# Redesigning a minibinder against a Moraxella lysozyme inhibitor domain protein

The target is a C-type lysozyme inhibitor domain-containing protein from Moraxella.

Target sequence: MRRFLVGLALITAIPTAYANTADYSKLAVGDWLCHYEYRLLHISGIQYEKSYLYIKLSNNGRFITDTVGQVRKDNVDGVYRAKSEGIWWIDGDRYHWEATKVLQLDYSDRLELVGFGELMNELITVSEKIIRLDNKHFDTVDDTDESDPLYFNCTRL

Starting binder sequence: MARLKFKSVKAAASLFFIFGPARGYRYFRVLLREGTDEQKREAIEVLRIIIGEKELEEFLETV

Predicted structure:
């Protein structure tokens, strides 16, 4: 009987994984180095984007990010940098965040065209599905557009 | 398909510039599929300014 229960535990050797979203909120606290690489060959002139994000998630529900990205457009490389802060929370298997303030934005040729100050007056909550969150990894997907999901891979620092 | 959870073209543009084109384009695409007529017109105008007419025409084919 104990081996049968252990066998069920082996079949469901993941009961703590699927039942424990409160641990996700605790596990997410810390400093993370995240990245994505996306080939945008389907959008005119942009050949790829590669970004590194440094994210600090605090136990009080606040975050700070520092993003450095590289975009190749029409065979010309550009670099952008953004620092922001905001709030984060986890609900079930979804990681939510909302940038509430932009601390720095360096963007080569487009910033003056849209009026940077106007962009900062609007907020949006981003919701991402957690693929894996443990002591070393924080992997998510932004599935806002289900036809073209965007994957993020983070490693704890 | 997720329901539109945001009401502002400026919010989508903020994602574009703060978190990169890859994320920004996805939120613009959802806005263009699910927004009001006014939001769609504003999104097109903002995208025209951000990426230019050539890129806008090609982007709209992905919507």
């Amino acid at each position: 009987m104990r081996r049968f229960l252990v066998g069920l535990a082996l079949i469901t050797a993941i009961p703590t994984a699927y039942a424990n979203t409160a641990d996700y909120s605790k596990l997410a606290v810390g400093d993370w180095l995240c990245h994505y690489e996306y080939r945008l060959l389907h959008i005119s002139g942009i050949q790829y984007e590669k970004s590194y994000l440094y994210i600090k998630l605090s136990n009080n529900g606040r975050f700070i990010t520092d993003t450095v990205g590289q975009v190749r457009k029409d065979n010309v490389d550009g670099v952008y940098r953004a620092k922001s802060e905001g709030i984060w929370w986890i609900d079930g298997d979804r990681y939510h965040w909302e940038a509430t303030k932009v601390l720095q934005l360096d963007y080569s040729d487009r910033l003056e065209l849209v009026g940077f100050g106007e962009l900062m007056n609007e907020l949006i909550t981003v919701s991402e599905k957690i693929i894996r969150l443990d002591n070393k990894h924080f992997d998510t997907v932004d599935d806002t557009d289900e036809s073209d999901p965007l994957y993020f891979n983070c490693t704890r620092l | 398909m997720a329901r539109l959870k945001f009401k502002s073209v400026k919010a989508a543009a903020s994602l574009f510039f703060i978190f990169g084109p890859a994320r920004g384009y996805r939120y613009f695409r959802v806005l263009l599929r699910e927004g009001t007529d006014e939001q769609k017109r504003e999104a097109i105008e903002v995208l025209r300014i951000i990426i230019g007419e050539k890129e806008l025409e090609e982007f709209l084919e992905t919507v």

Every structure and outcome here is a computer prediction, and none has been tested in the lab.

Step 1. Q: What does R26→D do in the binder's second helix? A: Computed binding goes down sharply, and the starting sequence remains the working design. R26 forms a salt bridge with target D148, hydrogen bonds to its backbone, and rests against target D145 and L150. The variant cannot be placed reliably, but a short, negative side chain would probably lose that reach and repel both aspartates.

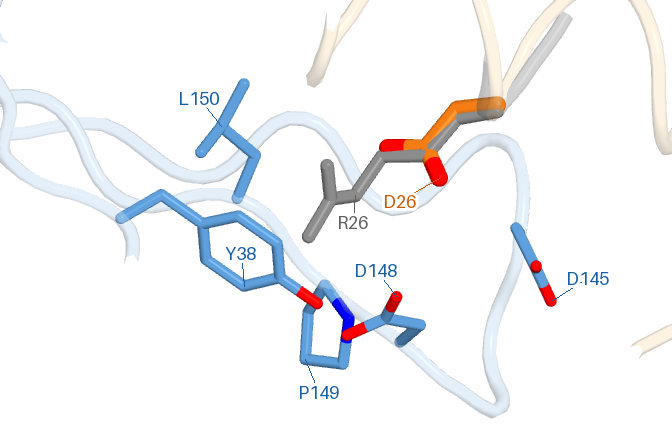
R26→D overlaid on the earlier pose near target D145, D148 and L150, with the old side chain gray, the new one orange and target residues blue. Dashes in these pictures mark polar contacts in a single prediction; a bond that most other predictions lack is treated as absent in the text.

Step 2. Q: How does V30→E fare, one turn along the same helix? A: It sends computed binding far down and is set aside. The binder's valine lies against target T144 and D145. No dependable structure emerges with glutamate, though a likely problem is the negative charge it brings to an already acidic loop.

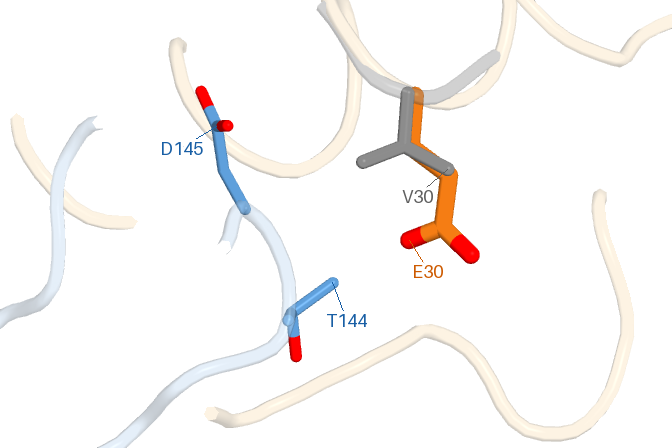
V30→E overlaid on the earlier pose, beside target T144 and D145.

Step 3. Q: What about S8→F, in the loop before the binder's first helix? A: Computed binding goes down, so serine stays. S8 hydrogen bonds to target E122, whereas phenylalanine leans on target I124. Binder S14 also loses its hydrogen bond to the backbone of target L119, and contacts with target W97 and A99 thin out. The new hydrophobic contact apparently cannot cover these losses.

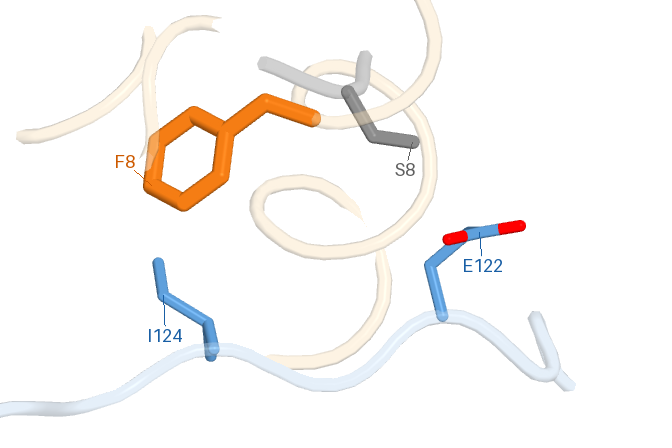
S8→F with target E122 and I124.

Step 4. Q: What happens with R26→H? A: Computed binding drops a long way, and the working design keeps arginine. The variant's placement is too uncertain to read contacts from. Histidine is shorter and mostly uncharged, so it may give up the salt bridge to target D148 without covering enough of the surrounding loop to compensate.

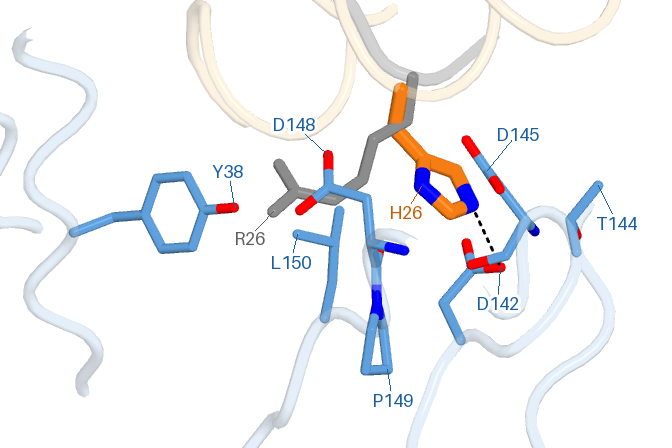
R26→H among target Y38, D145, D148 and L150.

Step 5. Q: What does G20→L do in the turn between the binder's first two helices? A: The result is a large fall in computed binding, and glycine stays. G20 only grazes target Y36, E49 and Y80. With no trustworthy pose for the variant, the cause is a guess: leucine may not fit, or the turn may need backbone angles that come easily only to glycine.

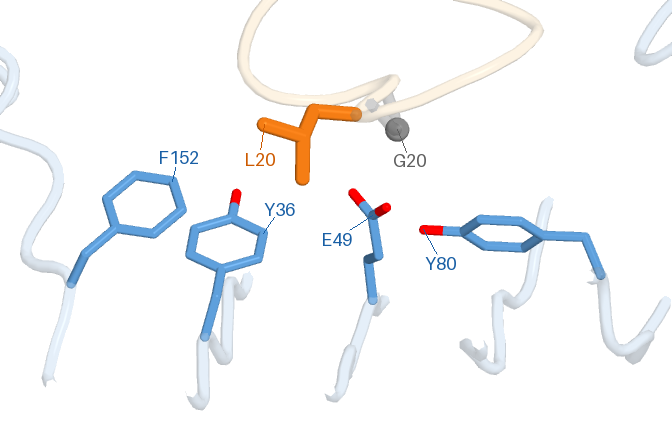
G20→L near target Y36, E49 and Y80.

Step 6. Q: How does the design respond to F19→Q, at the end of its first helix? A: Computed binding goes up, and Q19 joins the working design. Phenylalanine sits against target W97 and A99. Glutamine keeps the W97 contact while its backbone gains a hydrogen bond to target Y36, and binder P21 picks up target I46. A couple of contacts elsewhere lapse. Because the new bond comes from the backbone, the slimmer side chain may help by letting the turn settle against the target's strands.

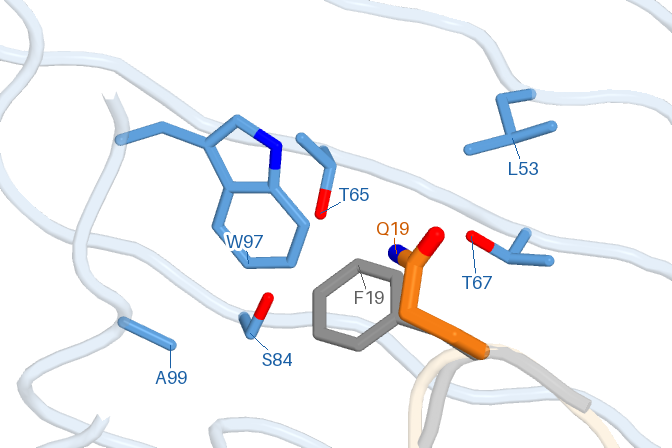
F19→Q with target L53, T67, W97 and A99.

Step 7. Q: What comes of I18→L, next door in the binder? A: Computed binding holds about level, so I18 stays. Both side chains touch target V102, and leucine also reaches target M120. This hydrophobic patch seems to accept either shape, with no evident reward for the extra contact.

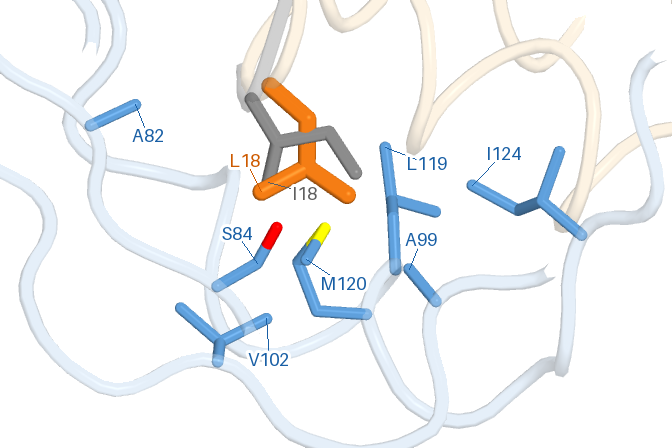
I18→L near target V102, L119 and M120.

Step 8. Q: What is the effect of M1→L, at the binder's N-terminus? A: There is little change in computed binding, and the replacement is not kept. Neither residue makes lasting contact with the target, which probably explains the result.

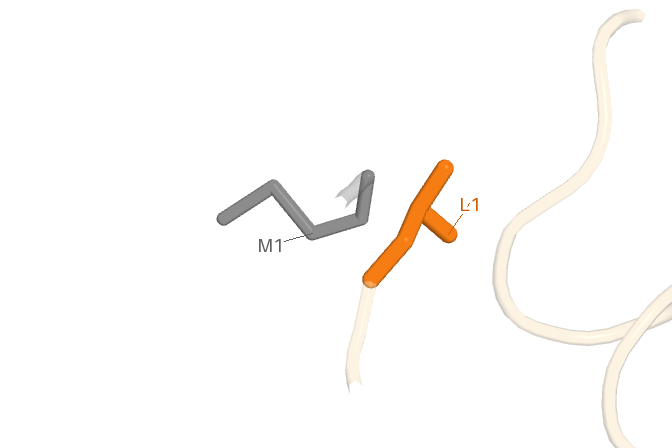
M1→L, with no target residue close enough to draw.

Step 9. Q: How does G20→N fare in the binder's turn? A: Computed binding goes down steeply, and G20 remains. Asparagine hydrogen bonds to target Y36, but its neighbors suffer. Binder P21 leaves target V71, and binder A22 loses both its contact with Y36 and its backbone hydrogen bond to target E49. Together with the leucine result, this suggests that a side chain here, polar or greasy, unseats the turn.

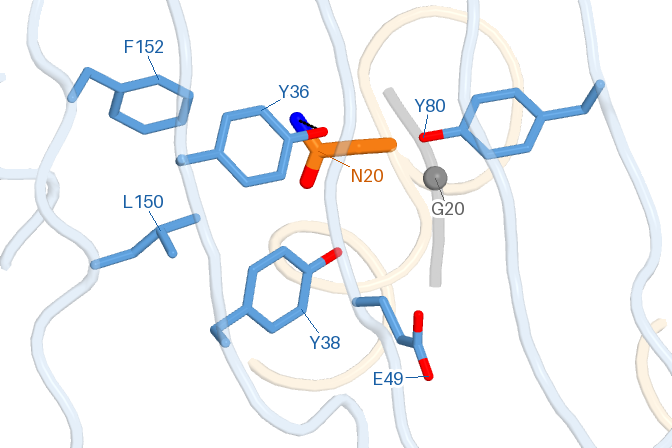
G20→N among target Y36, Y38, E49 and Y80.

Step 10. Q: What does R26→W do? A: Computed binding stays about the same, and arginine is retained. Tryptophan gives up the salt bridge but keeps the hydrogen bond to the backbone of target D148. It also covers target Y38, D145 and L150, as arginine now does, and spreads onto D142 and T144. Positive charge therefore looks dispensable if a large side chain supplies that bond and enough surface, which aspartate and histidine presumably cannot.

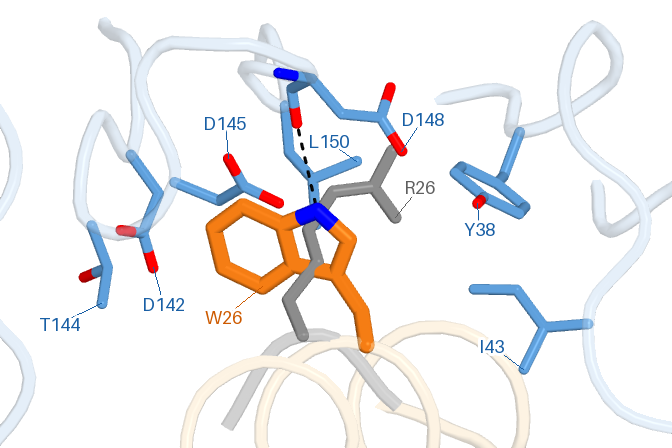
R26→W with target Y38, D142, T144, D145, D148 and L150.

Step 11. Q: What follows from S14→K, in the binder's first helix? A: Computed binding rises, and K14 is carried forward alongside Q19. In the working design, serine only brushes target L119. Lysine hydrogen bonds to the backbones of target A99 and E122 and lies along E122, while the backbone of binder F16 gains a bond to target Y107. The likely advantage is reach: a long side chain ending in an amino group can link carbonyl oxygens on separate parts of the target.

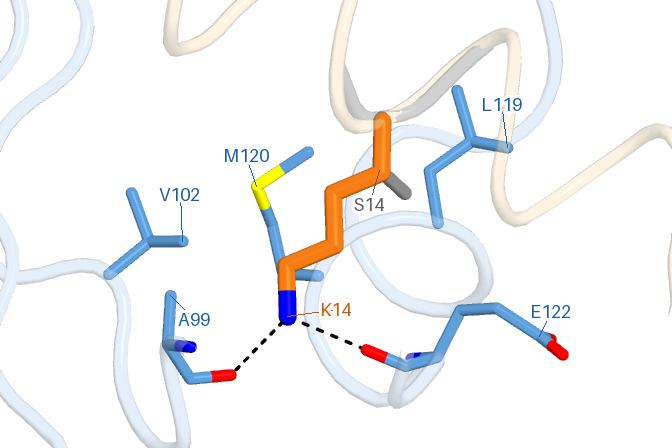
S14→K near target A99, L119 and E122.

Step 12. Q: What about E55→A, in the binder's fourth helix? A: It leaves computed binding roughly unchanged and is not adopted. Glutamate forms a salt bridge with target K73 but also sits near the negative target D74. Alanine merely skims target I43, S44 and G45. Removing an attraction and a repulsion together may come out even.

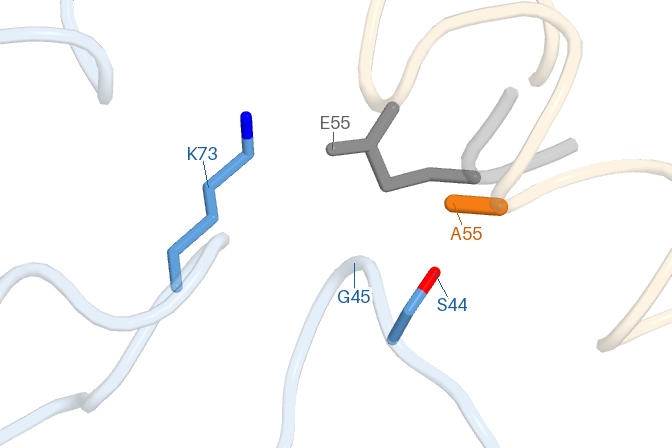
E55→A beside target S44, G45 and K73.

Step 13. Q: How does L15→V play out in the binder's first helix? A: Computed binding falls, so leucine stays. L15 spans target I124 and V126, but the shorter valine reaches only I124. Binder Y27 also loses its hydrogen bond to target D142. Looser hydrophobic packing is a plausible cause, and valine's lower preference for helices may add to it.

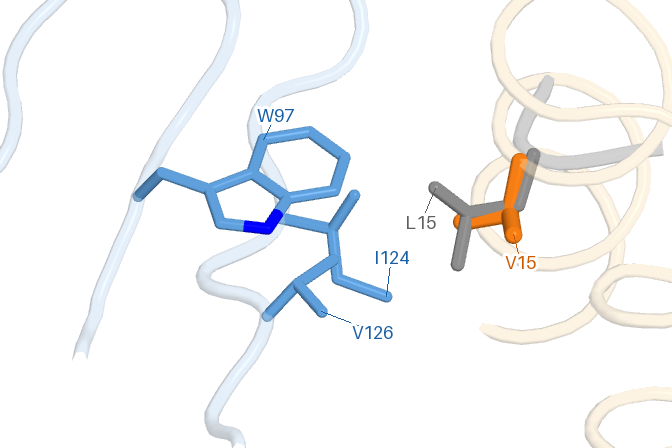
L15→V with target W97, I124 and V126.

Step 14. Q: What does the charge reversal K54→E do in the binder's fourth helix? A: Computed binding hardly moves, and K54 stays. Neither residue engages the target steadily. Compared with binder position 30, this suggests that the cost of a negative charge depends on where it lands.

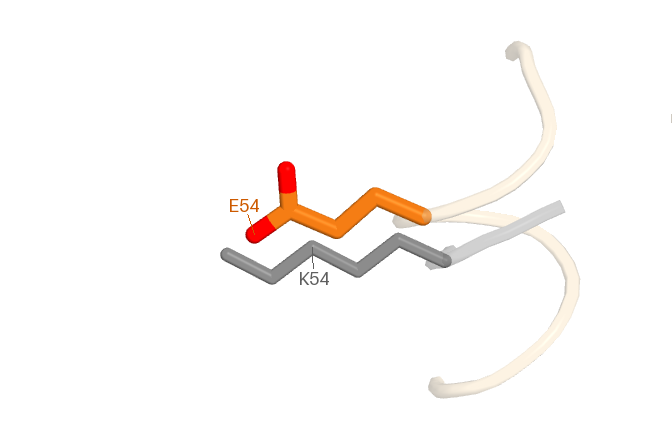
K54→E, with no target residue near enough to show.

Step 15. Q: What happens with A12→L, in the binder's first helix? A: Computed binding is about even, and the working design keeps alanine. A12 has no regular partner, whereas leucine reaches target I124. New hydrogen bonds appear elsewhere, but binder I49 loses target V114 and binder R26 fits less closely against target D148. The gains and losses may cancel.

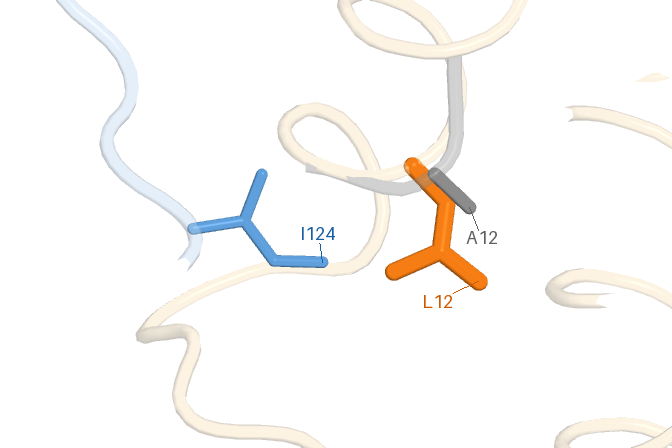
A12→L next to target I124.

Step 16. Q: How does Y27→H fare in the binder's second helix? A: It brings computed binding down and is dropped. Tyrosine touches target I124 and hydrogen bonds to target D142 and T144, while histidine holds only T144. Farther off, binder F6, S8 and K10 lose interactions with target I124, E122 and E118, respectively. Tyrosine's longer reach probably helps hold this side of the interface together.

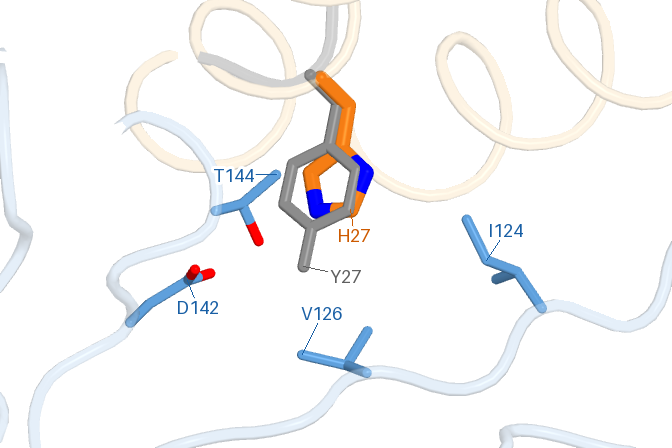
Y27→H with target I124, D142 and T144.

Step 17. Q: What is the effect of E55→L? A: Computed binding shows no real change, so E55 remains. Leucine makes only glancing contact with target K73, and binder K10 loses its salt bridge to target E118. As with alanine, giving up the charge pair with K73 seems to cost little.

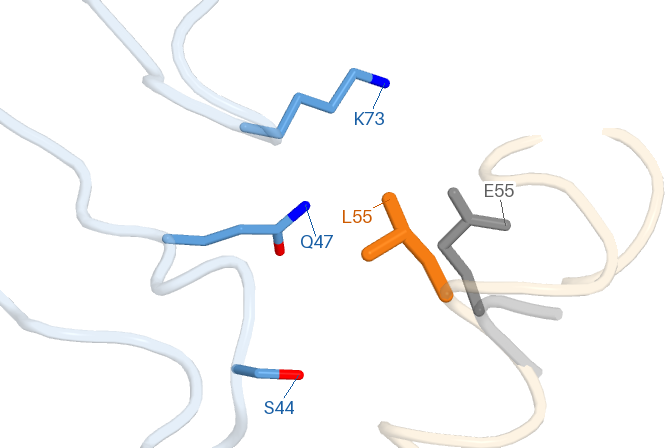
E55→L near target S44, Q47 and K73.

Step 18. Q: And what does E55→Q do? A: Once more computed binding is about level, and the working design stands. Glutamine keeps glutamate's shape and its contact with target K73, but carries no charge. All three replacements point to a tolerant position.

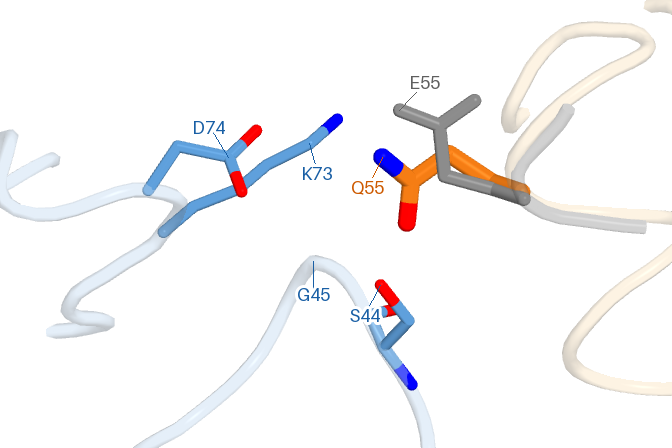
E55→Q beside target S44, K73 and D74.

Step 19. Q: What comes of R29→Q, in the binder's second helix? A: Computed binding goes down, and arginine stays. R29 forms salt bridges with target D145 and D148. Glutamine makes neither and touches target I43 instead, while binder R33 loses a hydrogen bond to target S147. Here, facing two aspartates, positive charge does appear to matter.

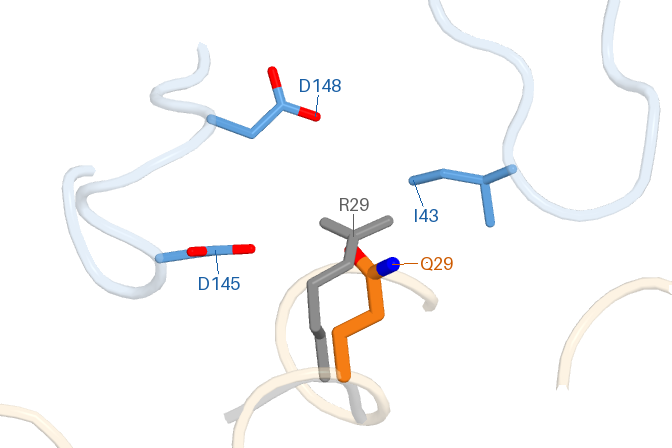
R29→Q with target I43, D145 and D148.

The best design overall carries S14→K/F19→Q. Its computed binding is far above that of the start, and its interface is predicted with confidence.

Final binder sequence: MARLKFKSVKAAAKLFFIQGPARGYRYFRVLLREGTDEQKREAIEVLRIIIGEKELEEFLETV

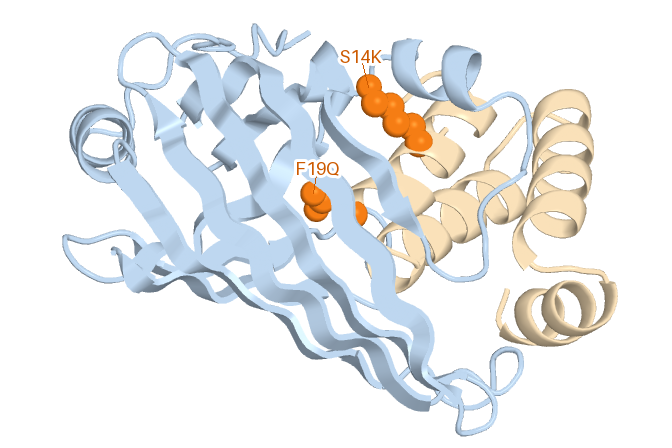
The final complex, with the target pale blue, the binder pale orange and the side chains from S14→K/F19→Q as orange spheres.

The predictions favor a binder whose first helix lays hydrophobic side chains on the target: L15 on I124 and V126, F17 around Y107 and L119, and isoleucine or leucine at 18 on V102. Polar residues complete this face of the binder, with S8 bonding to target E122, K14 reaching the target's backbone, and Q19 resting on target W97. The turn is best left with glycine at 20, flanked by backbone hydrogen bonds to target Y36, Y80 and E49.

On the second helix, the predictions favor long side chains that complement the target's acidic stretch from D142 to D148. That means arginine or tryptophan at 26, tyrosine at 27, arginine at 29 and an uncharged valine at 30. Binder R23 and R33 add salt bridges, though neither is varied here, and binder positions 1, 12, 54 and 55 tolerate the replacements tried. The changes to avoid, as modelled, are negative charges facing the acidic loop, a side chain at 20, a bulky ring at 8, and shorter residues at 15, 26, 27 or 29.